The target was a lipoyl-binding domain-containing protein from Pseudomonadota.

Target sequence: MERLAWREPLADGTAALTKEELMDLEITVPDLGEESPEATFVGWLKSVGEPVRAGEAIAEVMTQKVNLEVASPADGVLHAQLVEPEQTVAPGAVIGTVRTP

Starting antibody Fv, numbered sequentially along each chain: VH: DVQLQESGPSLVKPSQTLSLTCSVTGDSKNLNEWSWIRKFPGNRLEYMGFVLFGKYAVYNPSLKSRISITRDTSKNQYYLDLNSVTTEDTATYYCANTPLGYWGQGTLVTVSA VL: DIVLTQSPATLSVTPGNSVSLSCRASQSVSYALHWYQQKSHESPRLLIKYISTRASGIPSRFSGSGSGTDFTLSINSVETEDFGMYFCQQDFSSLSTFGGGTKLEIK

Backbone model:
């Protein structure tokens, strides 16, 4: 469990956190089932810097049968996009990161 | 497109507070992380810290309690305050959003007795 | 802190030749390794993000490679406009760090 670490009070009331209070979490391709060893990355539904919520769809991948949404692992901002449309991705592949507060 | 511009004094005396402003123009809706970076003489870059959502700041431990990064949402401006400066704080200061690759033009601040 | 060590500190090259610049991290930075160019009197310019992806508008003569702790920026057929400082940056830890830089200069 993360703890807030405080410095001197900020003039506008902003609370300062140590880096222990912020994490970058990996966004991974979900299990596609045993019949679908790979998918094609369709695209991002969110831009770098955009706020995201846990469970919110932030990208899409496509198997031979269906498009699947990839959900954000946490509340935060979309920090990194590591793949581009039409790239092949496998279950568990890291496609980006979310920076959590 | 987004434009970042630093402003503030170019000369500060030792022991004073260095205060800089970053003014943002253009589409800033995806600029939720705001950073200050400085370049020392000799071309060494130092990431000073950032603020996320105007609420959560992370600071370089080497700056200890001297640094503050804040936001004024009504003016679309971000601020750096660096207390108790010494000549070792002489540098070119940049505001930036590094994930999106946006950097201001930089402002040289000289700390001299 | 994750320390990024760039080598060489200075690289002299005749335009038209190719070069490789090294960045070594003190621990793994996963995919979060980026390359910047900074010419005299300019702001840093993002060249390569996430090891190997060229930023928008960057010529194809720039390429990046590597993994884990060892990373390389390659410039094929260096042009006169390419001279300047090159920095790597890691953005894996919550506080980013930069390498010490490589100066690319005309031989």
């Amino acid at each position: 469990m993360e703890r807030l670490a405080w410095r001197e009070p900020l003039a506008d009331g902003t609370a300062a956190l140590t880096k222990e209070e912020l994490m970058d979490l990996e966004i991974t391709v979900p299990d596609l089932g045993e019949e679908s060893p790979e998918a094609t990355f369709v695209g991002w539904l969110k831009s770098v810097g955009e706020p995201v919520r846990a469970g919110e769809a932030i990208a899409e991948v496509m198997t031979q049968k269906v498009n699947l949404e990839v959900a954000s692992p946490a509340d935060g901002v979309l920090h990194a996009q590591l793949v581009e449309p039409e790239q092949t991705v496998a279950p568990g592949a890291v496609i980006g990161t979310v920076r959590t507060p | 497109d987004v434009q970042l511009q630093e402003s503030g004094p170019s000369l500060v005396k030792p022991s004073q507070t260095l205060s800089l402003t970053c003014s943002v123009t253009g589409d800033s809706k995806n600029l939720n992380e705001w950073s200050w970076i400085r370049k020392f003489p000799g071309n060494r870059l130092e990431y000073m810290g950032f603020v996320l959502f105007g609420k959560y700041a992370v600071y370089n431990p080497s700056l200890k309690s001297r640094i503050s990064i804040t936001r004024d949402t009504s003016k679309n401006q971000y601020y750096l305050d660096l207390n108790s400066v010494t000549t070792e704080d002489t540098a070119t200061y940049y505001c930036a959003n590094t994930p999106l690759g946006y950097w201001g033009q930089g402002t040289l601040v000289t700390v001299s007795a | 802190d994750i320390v990024l060590t760039q080598s060489p500190a200075t690289l002299s090259v005749t335009p038209g030749n190719s070069v490789s610049l090294s960045c070594r991290a003190s621990q793994s930075v996963s995919y979060a390794l980026h390359w910047y160019q900074q010419k005299s009197h300019e702001s840093p310019r993002l060249l390569i993000k996430y090891i190997s992806t060229r930023a928008s508008g960057i010529p194809s003569r720039f390429s990046g490679s590597g993994s884990g702790t060892d990373f390389t920026l390659s410039i094929n057929s260096v042009e006169t406009e390419d001279f300047g400082m090159y920095f790597c940056q890691q953005d894996f830890s919550s506080l980013s760090t930069f390498g010490g830089g490589t100066k690319l200069e005309i031989k």

All structures and outcomes here were model predictions, untested by experiment.

## Trial 1: VH 56 and 59

The predicted consequence of VH p.Tyr56Trp/p.Tyr59Val was roughly preserved binding. VH Tyr56 had packed against target Leu17 and Pro101, and VH Tyr59 against target Ala16. The variant could not be placed reliably, so its contacts were unknown. The starting design remained the current lead.

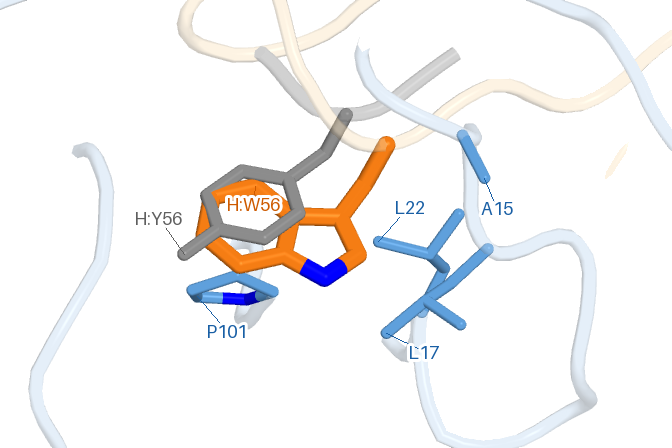
VH p.Tyr56Trp, with the old side chain gray, the new one orange and target Ala15, Leu17, Leu22 and Pro101 blue. In every panel, a dashed line is a polar contact in that particular model; only those that persist from model to model count as bonds in the text.

## Trial 2: VL 50 and 91

The binder bearing VL p.Tyr50Phe/p.Asp91Leu was predicted to engage the target less tightly than the current lead. VL Tyr50 had hydrogen-bonded to the backbone of target His79, while VL Asp91 had hydrogen-bonded to that histidine and formed a salt bridge with target Arg99. No dependable pose emerged, but losing both polar groups plausibly explained the decline.

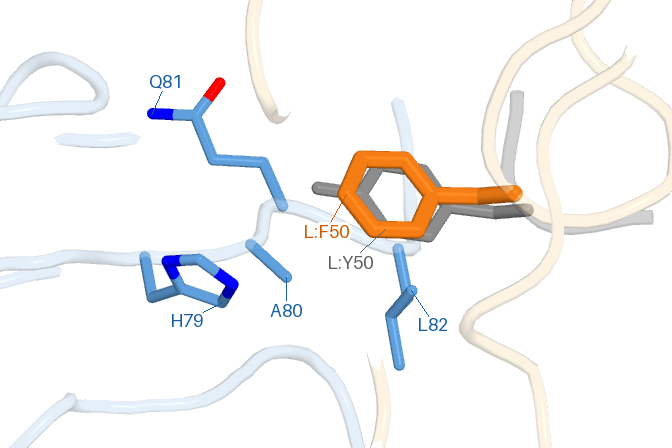
VL p.Tyr50Phe overlaid on the earlier pose, near target His79, Ala80 and Leu82.

## Trial 3: VH 33

Taken alone, VH p.Glu33Trp was expected to weaken binding. VH Glu33 had formed a salt bridge with target Arg99, which a bulky, neutral indole could not reproduce. The variant's pose was uncertain.

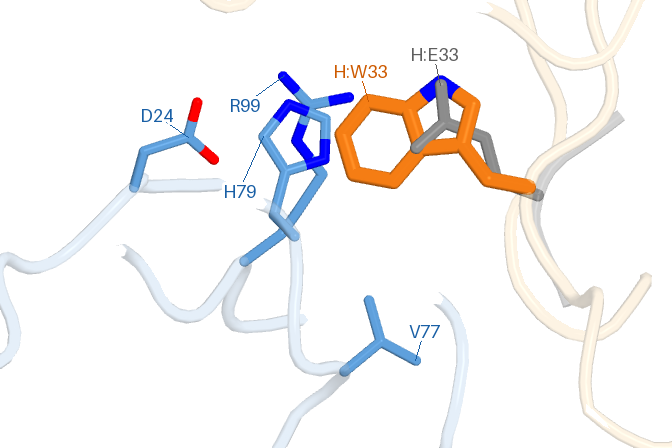
VH p.Glu33Trp overlaid on the earlier pose, near target His79 and Arg99.

## Trial 4: VH 55 and 99

VH p.Lys55Ile/p.Pro99Asn, compared with the current lead, was predicted to enhance affinity greatly. In CDR-H2, Lys55 had made no steady contact, whereas Ile55 packed against target Pro9 and formed a backbone-to-backbone hydrogen bond with target Leu17. In CDR-H3, Pro99 had only packed against target His79, whereas Asn99 also made hydrogen bonds to it, including to its backbone.

The pose shifted: VH Leu52, Phe53 and Tyr56 gained contacts with target Leu22, Trp6 and Lys19, respectively, and VL Asp91 lost its salt bridge. Neither mutation could be credited alone, and both were carried forward in the new lead.

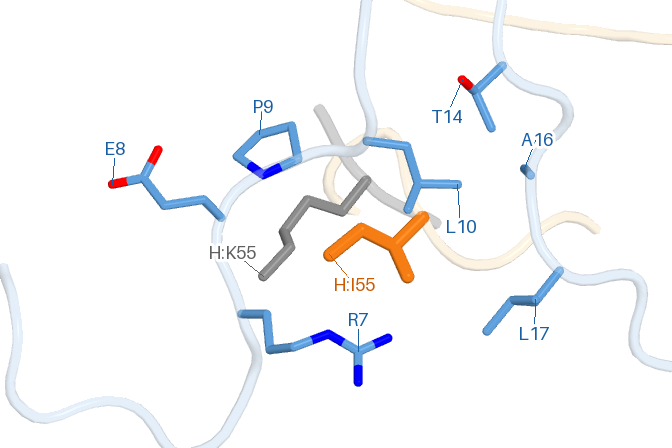
VH p.Lys55Ile near target Pro9, Ala16 and Leu17.

## Trial 5: VH 52 and 57

The short version for VH p.Leu52Lys/p.Ala57Lys was much worse predicted binding. VH Leu52 had packed against target Leu22 and Val77, and VH Ala57 had made backbone hydrogen bonds with target Leu17 and Lys19. Without a reliable pose, burial of charge against a hydrophobic patch was only a possible explanation.

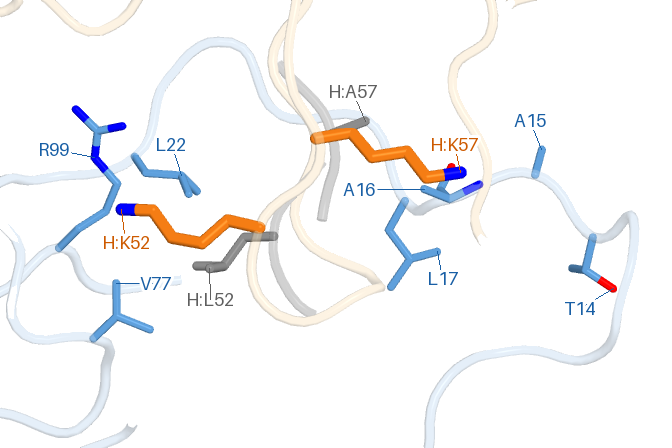
VH p.Leu52Lys/p.Ala57Lys overlaid on the earlier pose, near target Leu17, Leu22 and Val77.

## Trial 6: VH 33

The modelled consequence of VH p.Glu33Leu was greatly weakened binding. The glutamate had both packed against target Arg99 and paired with its charge. Leucine gave no trustworthy pose, and hydrophobic bulk again seemed a poor substitute for a carboxylate.

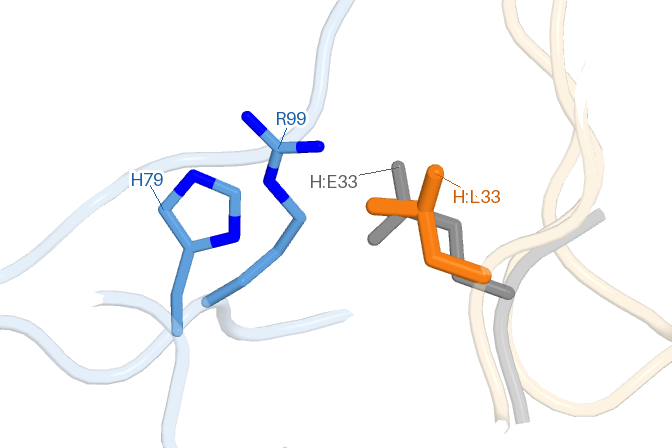
VH p.Glu33Leu overlaid on the earlier pose, near target His79 and Arg99.

## Trial 7: VH 56

The binder bearing VH p.Tyr56Gln was predicted to engage the target far less tightly than the current lead. The tyrosine had lain against target Leu17, Lys19 and Pro101, and the glutamine variant could not be positioned with confidence. Since tryptophan had been tolerated in trial 1, albeit alongside another mutation, a broad aromatic face probably mattered here.

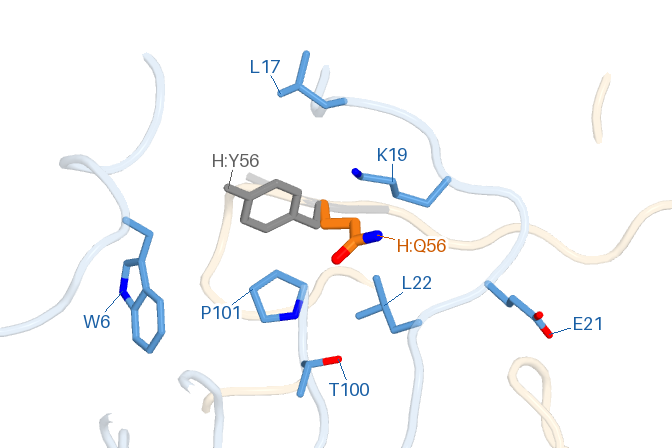
VH p.Tyr56Gln overlaid on the earlier pose, near target Leu17, Lys19 and Pro101.

## Trial 8: VH 33

On its own, VH p.Glu33Gln was expected to bind much less tightly than the current lead. Glutamine still hydrogen-bonded to target Arg99, but the salt bridge was gone. Because glutamine has nearly the shape of glutamate, this was the clearest evidence that the position needed negative charge, consistent with the tryptophan and leucine results.

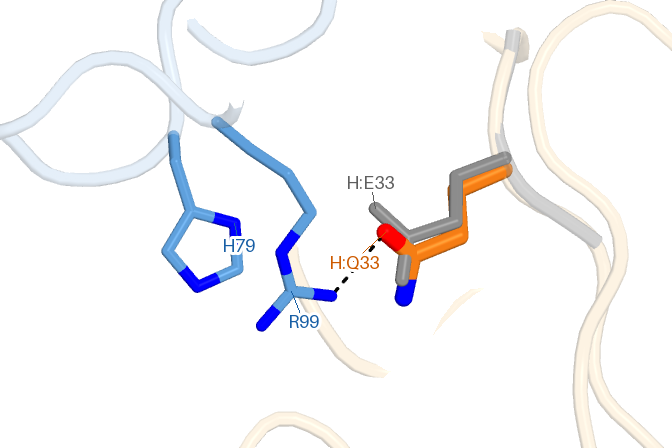
VH p.Glu33Gln near target His79 and Arg99.

## Trial 9: VH 99 and VL 50

VH p.Asn99Trp/VL p.Tyr50Phe was predicted to reduce affinity sharply relative to the current lead. VH Trp99 touched target Val48, Gly49, Val77, His79 and Arg99 but lacked asparagine's hydrogen bonds. VL Phe50 packed against target Ala80 and Leu82, as tyrosine had.

Elsewhere, VH Glu33 lost its salt bridge, and VH Asn30 lost contact with target Gly49 and Glu50. Broader packing apparently could not repay the polar losses, although neither mutation was isolated.

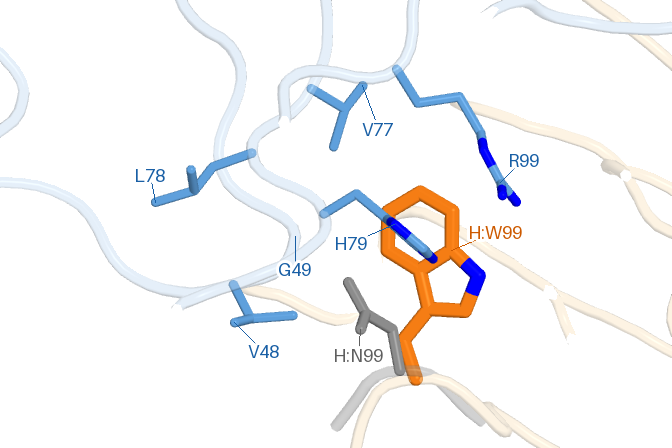
VH p.Asn99Trp near target Val48, Val77, His79 and Arg99.

## Trial 10: VL 30

In short, VL p.Ser30Arg gave better predicted binding. Serine at this CDR-L1 position had made no steady contact, whereas the long, positively charged arginine formed a salt bridge with target Glu26. Neighboring VL Tyr31 also gained a hydrogen bond to that glutamate and packing against target Val94. The benefit probably came from adding contacts while sacrificing none, and the mutation was carried forward in the new lead.

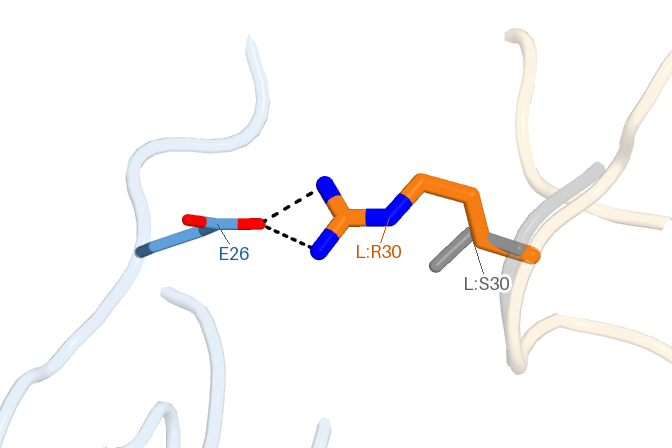
VL p.Ser30Arg beside target Glu26.

## Trial 11: VL 55

The computed consequence of VL p.Ala55Val was essentially unchanged binding. Neither side chain at this CDR-L2 position touched the target consistently, so the extra bulk apparently had nothing to act on. The current lead stood.

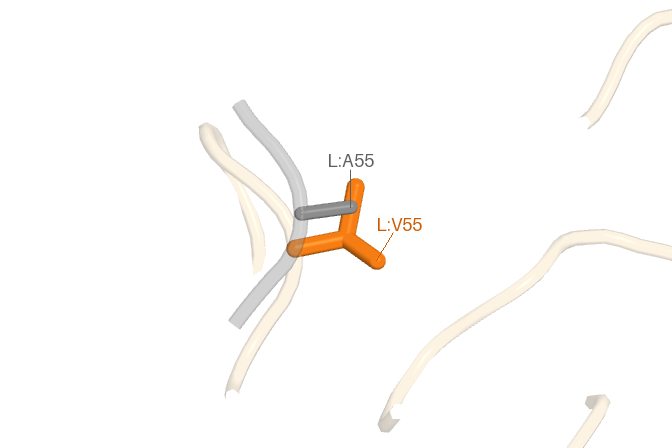
VL p.Ala55Val, with no target residue close enough to draw.

## Trial 12: VH 28

The binder bearing VH p.Ser28Thr was predicted to engage the target about as tightly as the current lead, which was kept. Neither serine nor threonine made steady contact: lying in a CDR did not make a residue part of the interface.

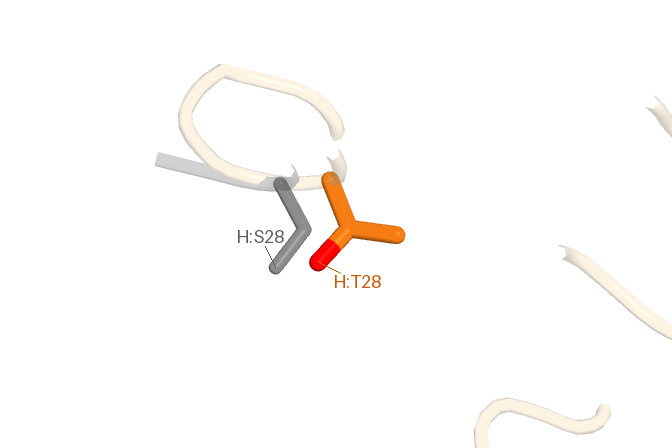
VH p.Ser28Thr, with no target residue within drawing range.

## Trial 13: VH 55 and VL 92

Taken together, VH p.Ile55Leu/VL p.Phe92Leu were expected to leave binding about the same. VH Leu55 retained the backbone hydrogen bond to target Leu17, which required no particular side-chain branching. VL Leu92, like phenylalanine before it, merely grazed target Asp24. Neither mutation was retained.

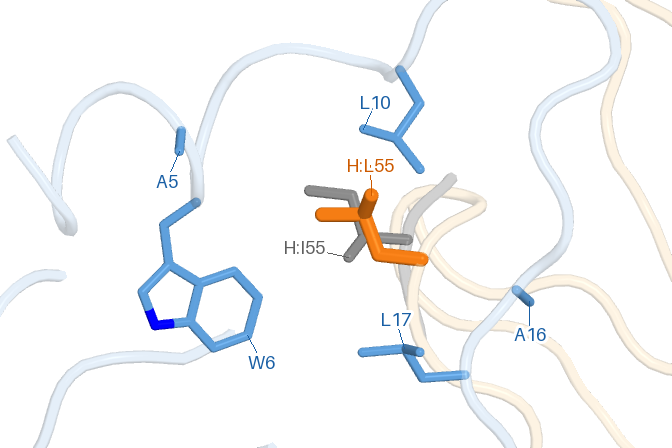
VH p.Ile55Leu near target Trp6, Leu10 and Leu17.

## Trial 14: VH 52

VH p.Leu52Phe, compared with the current lead, was predicted to reduce affinity. Phenylalanine kept leucine's contacts with target Leu22 and Val77 and added Trp6, Arg99 and Pro101. Despite further gains elsewhere, VH Val58 lost its packing against target Lys19 and Leu22, and VH Tyr59 against target Thr18. The ring may have fitted only by displacing the rest of CDR-H2.

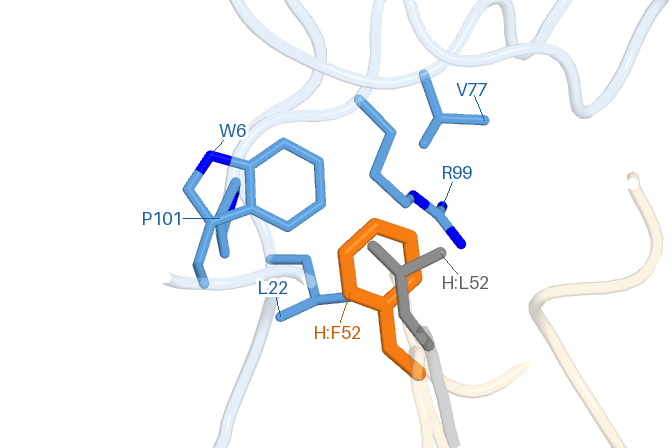
VH p.Leu52Phe among target Trp6, Leu22, Val77, Arg99 and Pro101.

## Trial 15: VH 32 and 57

For VH p.Asn32Asp/p.Ala57Leu, the prediction was much worse binding. VH Asn32 had hydrogen-bonded to the backbone of target Gly49 and packed against target Pro51; aspartate hardly reached either, and VH Asn30 also lost contact with that glycine. VH Leu57 kept alanine's backbone bonds and added packing against target Ala16. Loss of the asparagine's amide donor seemed the likelier cause, but the pair was not separated.

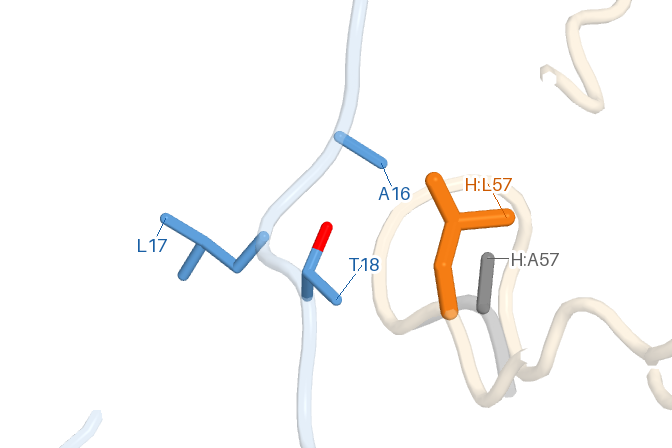
VH p.Ala57Leu near target Ala16, Leu17 and Thr18.

## Trial 16: VH 52

The predicted consequence of VH p.Leu52Ile was greatly weakened binding. Isoleucine kept contact with target Leu22 but exchanged target Val77 for Arg99. VH Asn30 lost contact with target Glu50, while VH Arg71 gained a backbone bond with target Gly13. Together with the phenylalanine result, this suggested that leucine's shape mattered beyond its hydrophobicity, although the contacts did not fully explain so large a drop.

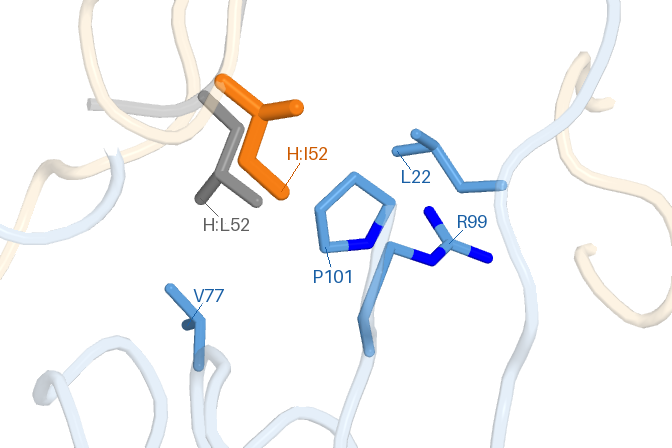
VH p.Leu52Ile near target Leu22, Val77 and Arg99.

## Trial 17: VH 100 and VL 94

The binder bearing VH p.Leu100Met/VL p.Ser94Asp was predicted to engage the target far less tightly than the current lead. VH Met100 packed against target Val48, as leucine had. VL Ser94 had packed against target Leu22 and hydrogen-bonded to its backbone; aspartate lost both contacts and placed negative charge near target Glu21. Repulsion was a plausible cause, though methionine could not be excluded.

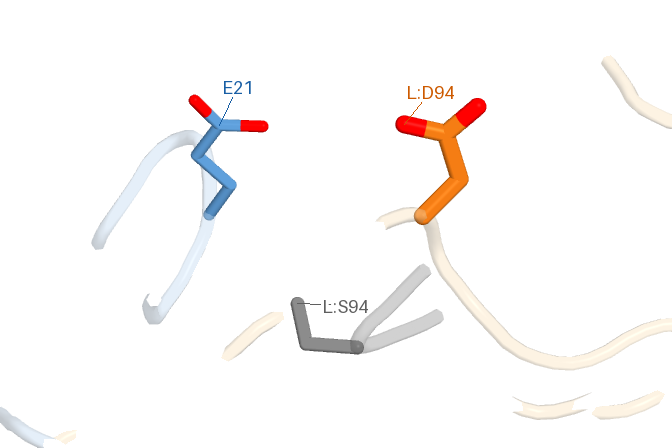
VL p.Ser94Asp near target Glu21, with the old binder overlaid on the new pose.

## What the predictions favored

The best design came from trial 10 and carried VH p.Lys55Ile/p.Pro99Asn and VL p.Ser30Arg. It was predicted to bind far better than the starting design, with a confidently modelled interface.

Final sequence: VH: DVQLQESGPSLVKPSQTLSLTCSVTGDSKNLNEWSWIRKFPGNRLEYMGFVLFGIYAVYNPSLKSRISITRDTSKNQYYLDLNSVTTEDTATYYCANTNLGYWGQGTLVTVSA VL: DIVLTQSPATLSVTPGNSVSLSCRASQSVRYALHWYQQKSHESPRLLIKYISTRASGIPSRFSGSGSGTDFTLSINSVETEDFGMYFCQQDFSSLSTFGGGTKLEIK

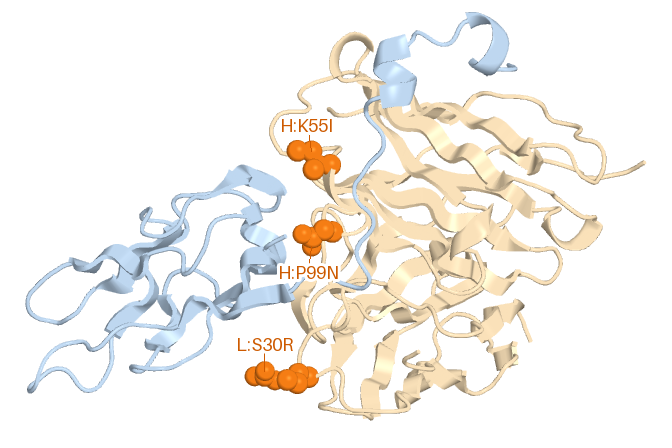
The final complex, with the target pale blue, the binder pale orange and side chains differing from the start as orange spheres.

The predictions favored complementary charges: glutamate at VH 33 against target Arg99, and arginine at VL 30 against target Glu26. Around target His79, the best design offered hydrogen-bonding side chains at VH Asn99, VL Tyr50 and VL Asp91. VH Asn32 and VL Ser94 supplied compact, neutral partners for the backbones of target Gly49 and Leu22.

In CDR-H2, the models preferred leucine at VH 52 against target Leu22 and Val77, and an aromatic ring at VH 56 near target Lys19 and Pro101. Isoleucine or leucine suited VH 55, whose backbone joined that of VH Ala57 in pairing with the target's Leu17 to Lys19 segment.

The changes to avoid were neutralizing VH 33, reshaping VH 52 and removing the ring at VH 56. Paired mutations also argued, less firmly, against acids at VH 32 or VL 94 and against trading the hydrogen bonds around target His79 for hydrophobic bulk.